The target is a bacterial tRNA adenosine deaminase, and the starting design is an 81-residue minibinder.

Target sequence: MADETLEFALLSWRDDGQWRISQLPDEATSDIGLVLDALRAQQVDGGAIALLAIDDQFFIIIRQIGAKMQMVLSDVMAALDYEIAAEVLELSDIEFPAEDDADEPAGDLNIFADLGLDAMELQMICDDDELYPEEQLDVIARRIGFGDIYSEVIENL

Starting binder sequence: PTREELREGYSLRKLKKFYIKVDDRFDEISSLKEASRIVRDAQIKLNNVKEFNSPEVVEYRSKGKSLLGRLLELEEEFRNQ

The two are predicted to dock like this:
């Protein structure tokens, strides 16, 4: 394996009470349009969730339920180095960093409140410097209900 | 501050946190897969500071390169087990 950094884009959705997950094309980690297309194509009740981990440095979550779209960037300062993070800020109408904001998350931290993960808990997960982004997403997936299938997909990447 | 000054501060902070965490836990690295992931992470963080030359960046780039050297030796040791 030439590249051991865990980088991926996944799509999760609920189908007839069962969580499903699939891997998006590798290009989705650098092309937000592919992520948005996949979310729109997955037209199910309860919507769909995209999970992206980039360079073991940050994660992005995008959730779409009908016409409602919610986004979280785990580290707002990542927009300084990563175009996809800057695109998330632009789509969320969040100001590009003009001061050093010390790795704060950005976006709608209530993105999973209806699934039992409130904004304070999500903030704490984003702030955990001991976890790689893939591990932070594992905690999130377990809290909202699909940790087992998430872990299976990650093991087979 | 300019965008480049913000990038320098952010990239340096990530490298510093990486260095402190990995140096503290070096003896706890227990597999080839783990070592290789940390090697790749070090390479990314060092690459992200390569264009900057402030005194603190020079210091941590040197520390990071030394740590990367130790990680590469550890990776090779696991590979030979």
């Amino acid at each position: 394996m030439a590249d051991e950094t865990l980088e991926f884009a996944l799509l999760s959705w609920r189908d007839d009470g069962q969580w499903r997950i699939s891997q998006l094309p590798d290009e989705a980690t650098s092309d937000i349009g592919l992520v948005l297309d996949a979310l729109r194509a997955q037209q199910v009740d309860g919507g769909a969730i995209a999970l992206l981990a980039i360079d073991d440095q940050f994660f992005i979550i995008i959730r779409q339920i009908g016409a409602k779209m919610q986004m979280v960037l785990s580290d707002v300062m990542a927009a300084l180095d990563y175009e996809i993070a800057a695109e998330v800020l632009e789509l969320s109408d969040i100001e590009f960093p003009a001061e050093d904001d010390a790795d704060e998350p950005a976006g709608d931290l209530n993105i999973f409140a209806d699934l039992g993960l409130d904004a304070m808990e999500l903030q704490m997960i984003c702030d955990d410097d001991e976890l790689y982004p893939e591990e932070q997403l594992d905690v999130i997936a377990r809290r909202i209900g699909f940790g087992d299938i998430y872990s299976e997909v990650i093991e087979n990447l | 501050p300019t965008r480049e000054e913000l990038r320098e501060g952010y990239s340096l902070r990530k490298l510093k946190k990486f260095y402190i965490k990995v140096d503290d836990r070096f003896d706890e690295i227990s597999s080839l897969k783990e070592a290789s992931r940390i090697v790749r992470d070090a390479q990314i963080k060092l690459n992200n500071v390569k264009e900057f030359n402030s005194p603190e960046v020079v210091e941590y780039r040197s520390k990071g390169k030394s740590l990367l050297g130790r990680l590469l030796e550890l990776e090779e040791e696991f590979r030979n087990q």

All structures and outcomes here are computed predictions, and binding has not been measured.

The binder lays two helices against a strongly acidic surface. On helix 1, Y10 hydrogen-bonds to target D75 and rests on target M77 and A78. Around it, binder R7, R13, K14 and K17 form salt bridges with target aspartates, while binder R3 and L6 reach the target's hydrophobic F96 and L80, respectively. On helix 2, R37 pairs with target D56 and E134, D41 hydrogen-bonds to target Y132, and I44 leans on target D55. This design is the current lead until a mutant improves on it.

## Mutant 1: Y10→I

Y10→I, in helix 1, is predicted to weaken binding severely, and the change is dropped. The mutant cannot be placed on the target with confidence, so there are no new contacts to inspect. Isoleucine is hydrophobic, but it has no hydroxyl for target D75 and probably lacks the reach to cover target M77 and A78 as the ring does.

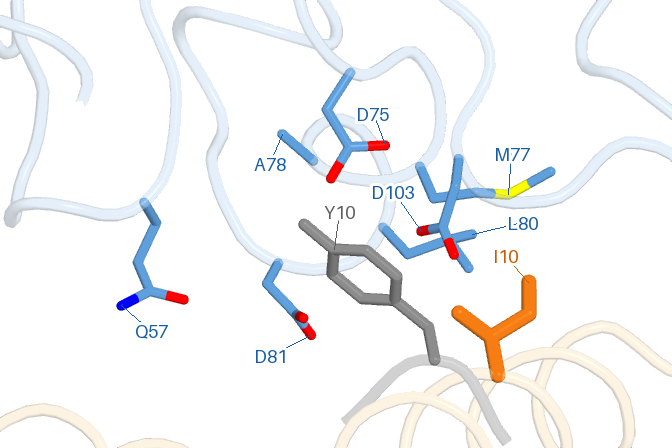
Y10→I near target D75, M77 and A78, with the old side chain in gray, the new one in orange and target residues in blue. Dashes in these pictures mark polar contacts in a single prediction; a bond that most other predictions lack is treated as absent in the text.

## Mutant 2: S11→H

At the next position, S11→H is expected to help, and this mutant becomes the current lead. Serine and histidine both hydrogen-bond to target D81. The longer imidazole side chain may meet the carboxylate at a better distance or angle, though the contacts alone do not explain the gain.

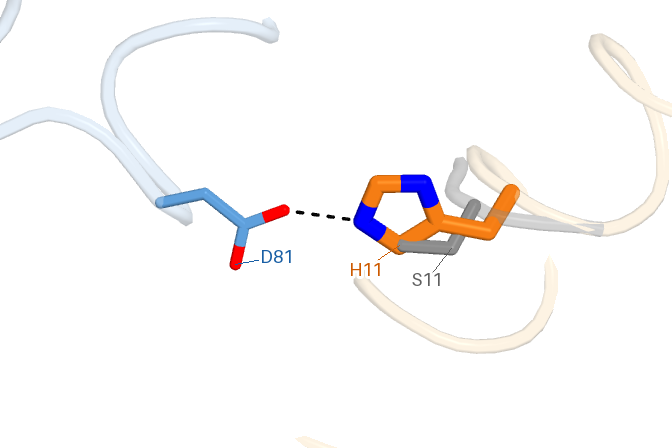
S11→H beside target D81.

## Mutant 3: I38→T

I38→T, in helix 2, is expected to hurt badly and is discarded. Isoleucine only grazes target Y132, yet with threonine the binder has no reliable placement. So light a contact hardly accounts for so large a loss. A smaller, more polar side chain may unsettle the helix or its hydrophobic packing.

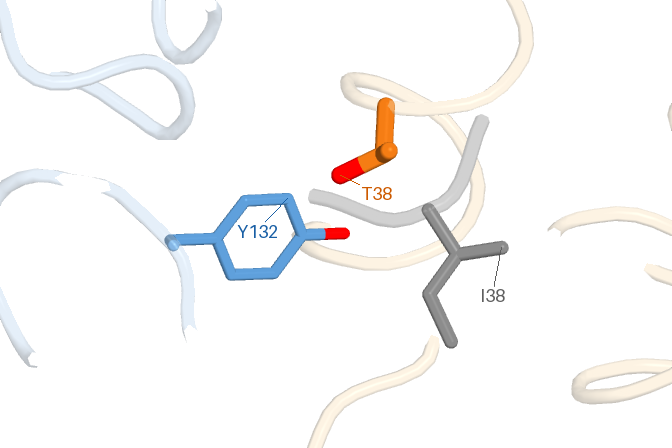
I38→T near target Y132, with the mutant overlaid on the earlier design's pose.

## Mutant 4: R3→L and N53→D

Together, R3→L in helix 1 and N53→D in a loop are predicted to weaken binding, so neither is kept. Arginine lies against target F96, whereas leucine only brushes target F96 and L80. Binder position 53 has no lasting target contact in either form. Poorer coverage of the aromatic ring could contribute, but the two changes cannot be separated here.

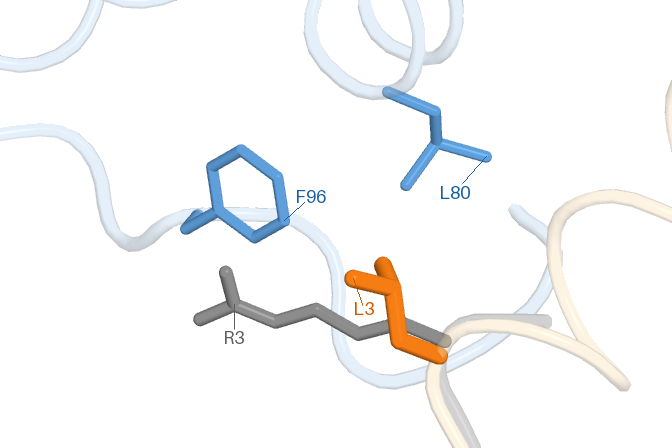
R3→L beside target L80 and F96.

## Mutant 5: L6→I

The binder change L6→I, in helix 1, is predicted to strengthen binding and is carried forward. Leucine touches target L80, A98, E99 and D100. Isoleucine keeps the last two and trades the others for target M77 and F96. Elsewhere, binder Y10 picks up target L80, and binder D41 gains a hydrogen bond to target Q57. Branching closer to the backbone may suit this hydrophobic patch and let both helices settle differently.

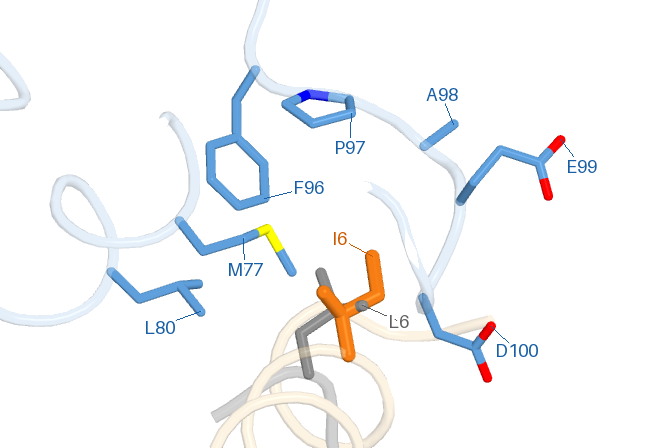
Binder L6→I among target M77, L80 and the loop from F96 to D100.

## Mutant 6: I38→Y

I38→Y is expected to help, giving a new current lead. Where isoleucine skims target Y132, tyrosine sits squarely against it. A broad aromatic surface probably suits the target's ring. That reading fits the order at this position, with small, polar threonine below isoleucine and tyrosine above it.

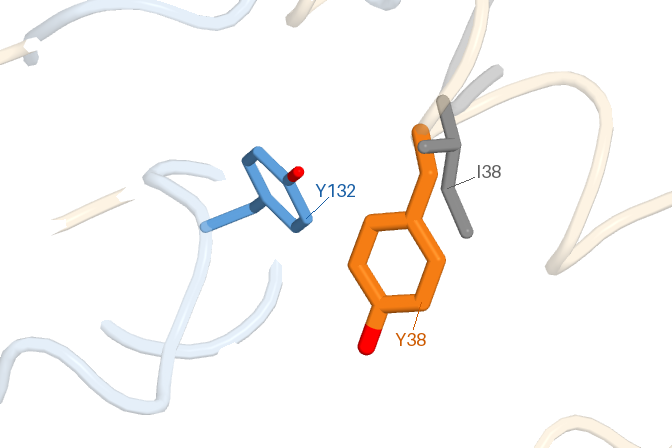
I38→Y next to target Y132.

## Mutant 7: S30→D

With S30→D, in a binder loop, predicted binding stays about the same, and serine is retained. Neither residue holds a contact with the target. A salt bridge from binder R25 to target E130 disappears, as does the contact between binder R37 and target L6, with no evident cost.

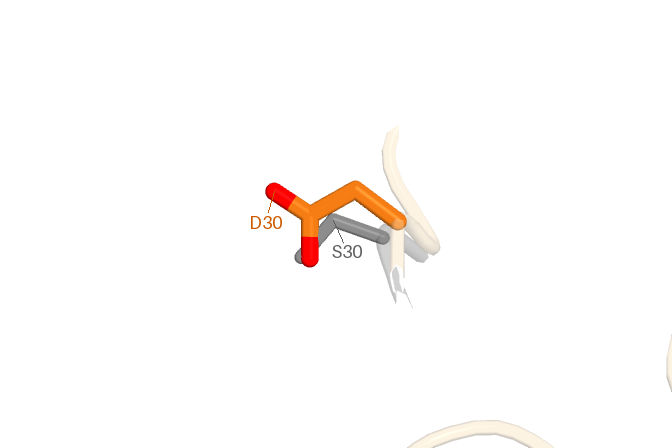
S30→D, with no target residue near enough to draw.

## Mutant 8: G9→K and F52→Y

Combining G9→K in helix 1 with F52→Y in a loop makes little difference to predicted binding, so the current lead stands. Glycine scarcely meets target D100, while lysine lies against it and forms a salt bridge. Binder position 52 stays off the interface, and binder R37 loses its contact with target L6. The new ion pair may earn little because both charges must give up water and lysine must give up flexibility.

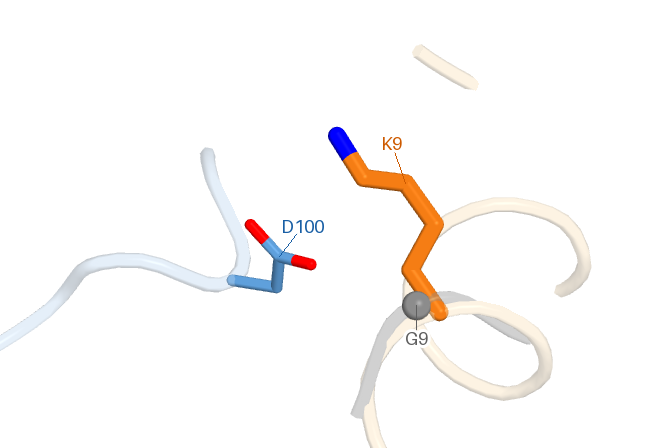
G9→K beside target D100.

## Mutant 9: D23→N

D23→N, farther along helix 1, is expected neither to help nor to hurt and is not adopted. Neither side chain engages the target steadily. Binder K21 slips off target E130, and binder R37 off target L6. Removing a negative charge here seems to offer little, even against such an acidic partner.

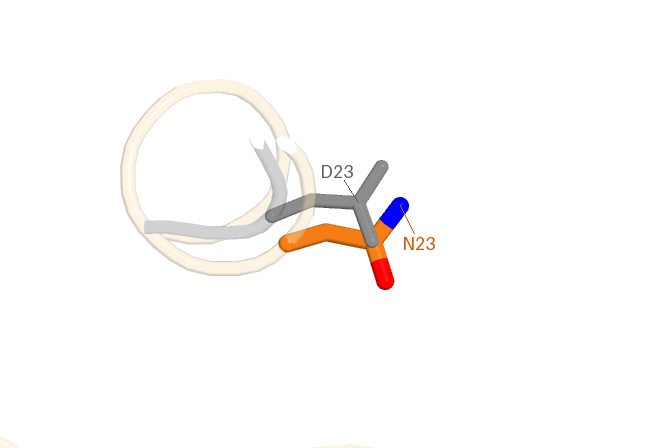
D23→N, with no target residue within drawing distance.

## Mutant 10: G9→H and N48→F

G9→H in helix 1 and N48→F in helix 2 are jointly predicted to strengthen binding, and both enter the current lead. Histidine turns glycine's faint touch on target D100 into close contact and a hydrogen bond. Phenylalanine reaches target D81 and Y82, where asparagine has no steady partner.

Other contacts shift too. Binder I6, Y10 and H11 gain packing against target E99, D100 and D81, respectively. Binder Y10 leaves target L80, binder K21 leaves target E130, and binder R13 loses a hydrogen bond to the backbone of target D100. Either change could be responsible for the improvement.

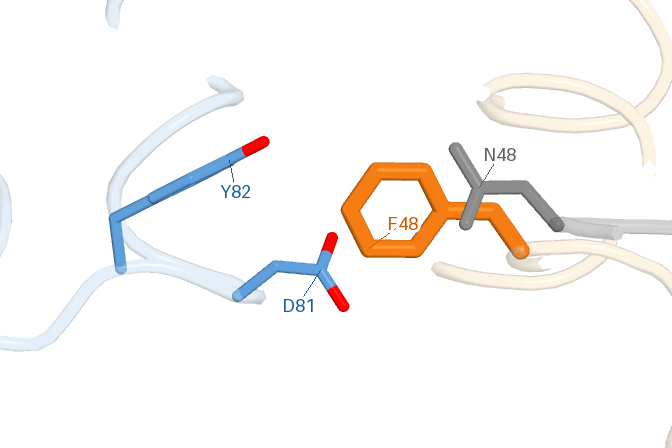
N48→F beside target D81 and Y82.

## Mutant 11: H9→A

H9→A leaves predicted binding essentially level, and histidine stays. Alanine gives up the hydrogen bond to target D100 and hardly reaches that residue, so the histidine's contacts appear dispensable. This points toward binder F48 as the source of the preceding gain, although a benefit from simply replacing glycine in a helix is not excluded.

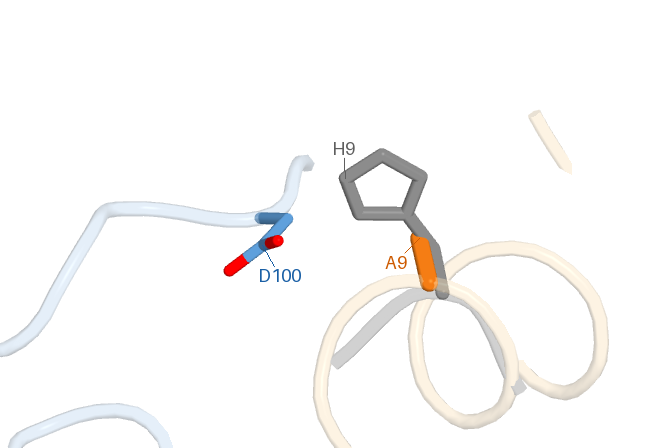
H9→A near target D100.

## Mutant 12: H9→E

H9→E also has no clear effect on predicted binding, and the current lead is unchanged. Glutamate still rests on target D100, but it replaces the hydrogen bond with a close approach of two negative charges. Water may screen the repulsion, which would also fit the lack of gain in the lysine mutant.

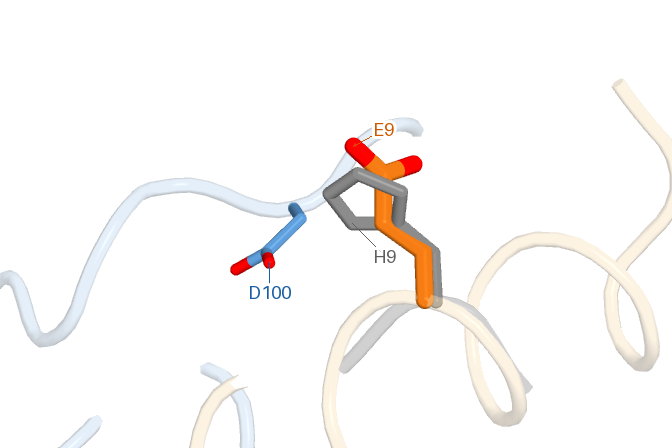
H9→E next to target D100.

## Mutant 13: Y10→R

Y10→R is predicted to weaken binding sharply, so tyrosine remains. Tyrosine hydrogen-bonds to target D75, makes a backbone hydrogen bond with target D100, and nestles against both and target M77. Arginine keeps only the M77 contact. Binder R3, I6 and R7 also lose their packing against target F96, A98 and L80, respectively. Taken with the isoleucine result, this suggests that the site needs tyrosine's shape and hydroxyl, and that positive charge is no substitute despite the nearby acids.

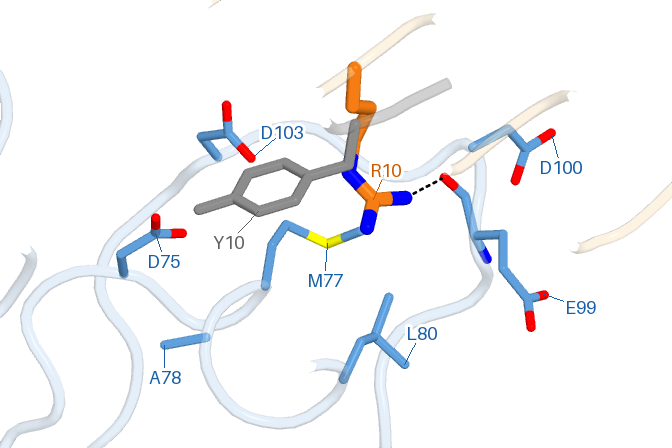
Y10→R among target D75, M77, D100 and D103.

## Mutant 14: R37→I and Y38→I

The helix 2 pair R37→I and Y38→I is expected to hurt greatly, and both changes are set aside. No dependable bound arrangement emerges. In the current lead, R37 forms salt bridges with target D56, E134 and E135, and both binder residues press on target Y132. Isoleucine cannot supply that charge pairing. Since earlier leads dock with I38, the loss of arginine is a reasonable suspect, but it is not tested alone.

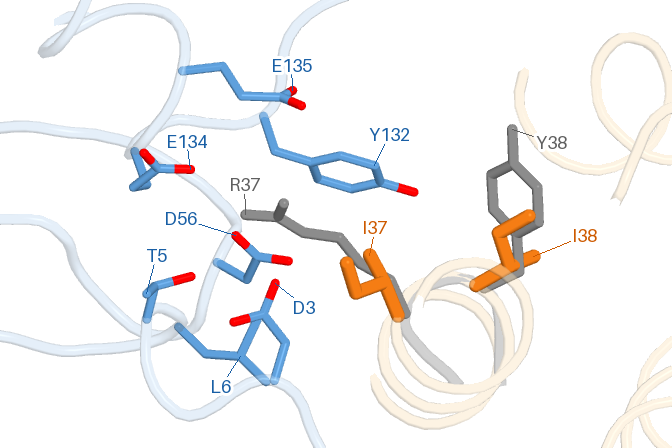
R37→I and Y38→I near target D56, Y132, E134 and E135, with the mutant overlaid on the earlier design's pose.

## Mutant 15: R25→L

Predicted binding is much the same after R25→L, late in helix 1, and arginine is kept. Leucine loses the salt bridge to target E130 and finds no steady replacement. Binder K21 also loses its hydrogen bond to the backbone of target D129, while binder R37 regains target L6. These polar links probably contribute little, or the regained contact offsets them.

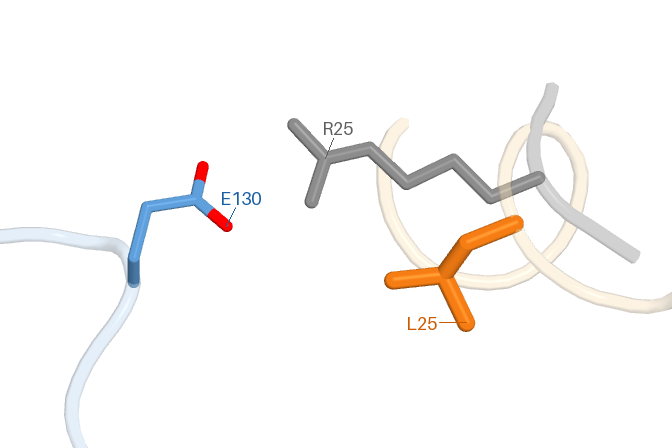
R25→L near target E130.

## Mutant 16: R3→F

R3→F is expected to hurt and is not carried forward. Phenylalanine keeps arginine's contact with target F96 and adds target L80, so the packing does not explain the loss. Both mutants with a hydrophobic residue here fall behind. Arginine's charge may matter, through attraction to the acidic surface or a cation–π interaction with the target's ring.

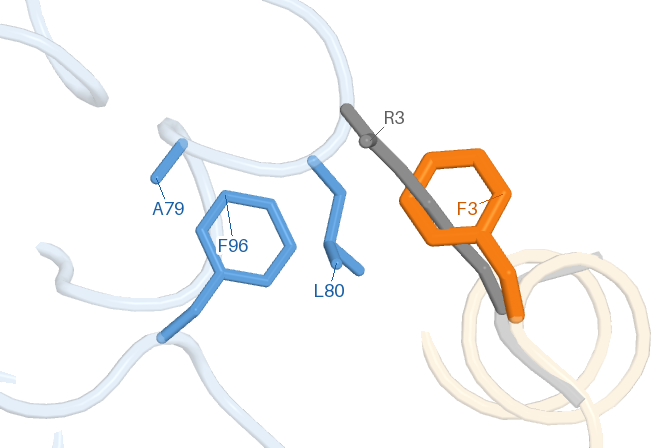
R3→F beside target A79, L80 and F96.

## Mutant 17: K21→I

K21→I, in helix 1, is predicted to be roughly neutral for binding, and the current lead holds. Lysine's hydrogen bond to the backbone of target D129 gives way to simple packing against that residue, and binder I44 loses touch with target D55. The hydrogen bond appears replaceable.

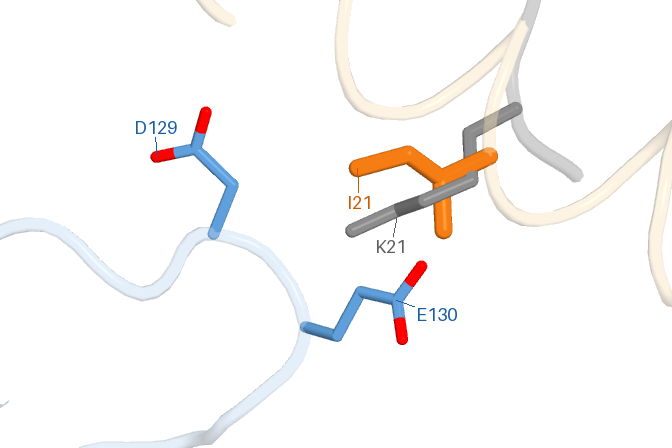
K21→I near target D129 and E130.

## The final design

The best design is mutant 10, which carries L6→I, G9→H, S11→H, I38→Y and N48→F. It is predicted to bind far more strongly than the starting design, and its interface is modelled with confidence.

Final binder sequence: PTREEIREHYHLRKLKKFYIKVDDRFDEISSLKEASRYVRDAQIKLNFVKEFNSPEVVEYRSKGKSLLGRLLELEEEFRNQ

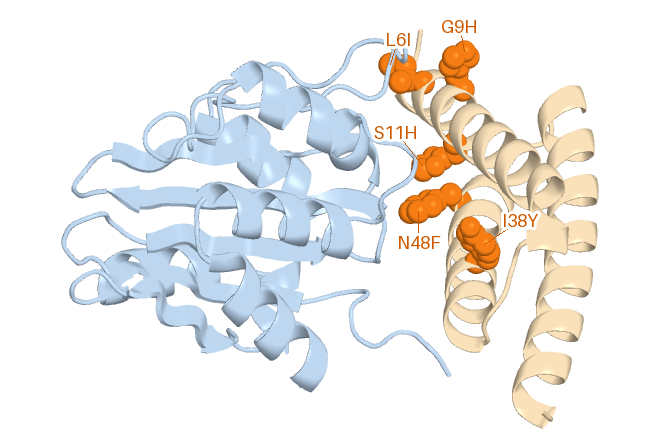
The whole final complex, with the target in pale blue, the binder in pale orange and side chains that differ from the start as orange spheres.

## What this target wants

The predictions favor two helices that set well-fitted hydrophobic and aromatic side chains among positive charges. On binder helix 1, they favor tyrosine at 10 for target D75 and M77, isoleucine at 6 against the loop around target E99, histidine at 11 for target D81, and arginine at 3 over target F96. Binder R7, R13, K14 and K17 supply modelled salt bridges, though none is tested by a change.

On binder helix 2, the predictions favor tyrosine at 38 against target Y132. Arginine at 37, facing target D56, E134 and E135, and phenylalanine at 48, against target D81 and Y82, also look valuable, with evidence only from paired changes.

They argue against isoleucine or arginine at binder position 10, a small polar residue at 38, isoleucine at both 37 and 38, and a hydrophobic replacement at 3. Binder positions 9, 21, 23, 25, 30 and 52 tolerate the changes tried, and a salt bridge gained at 9 or lost at 25 leaves predicted binding about where it was.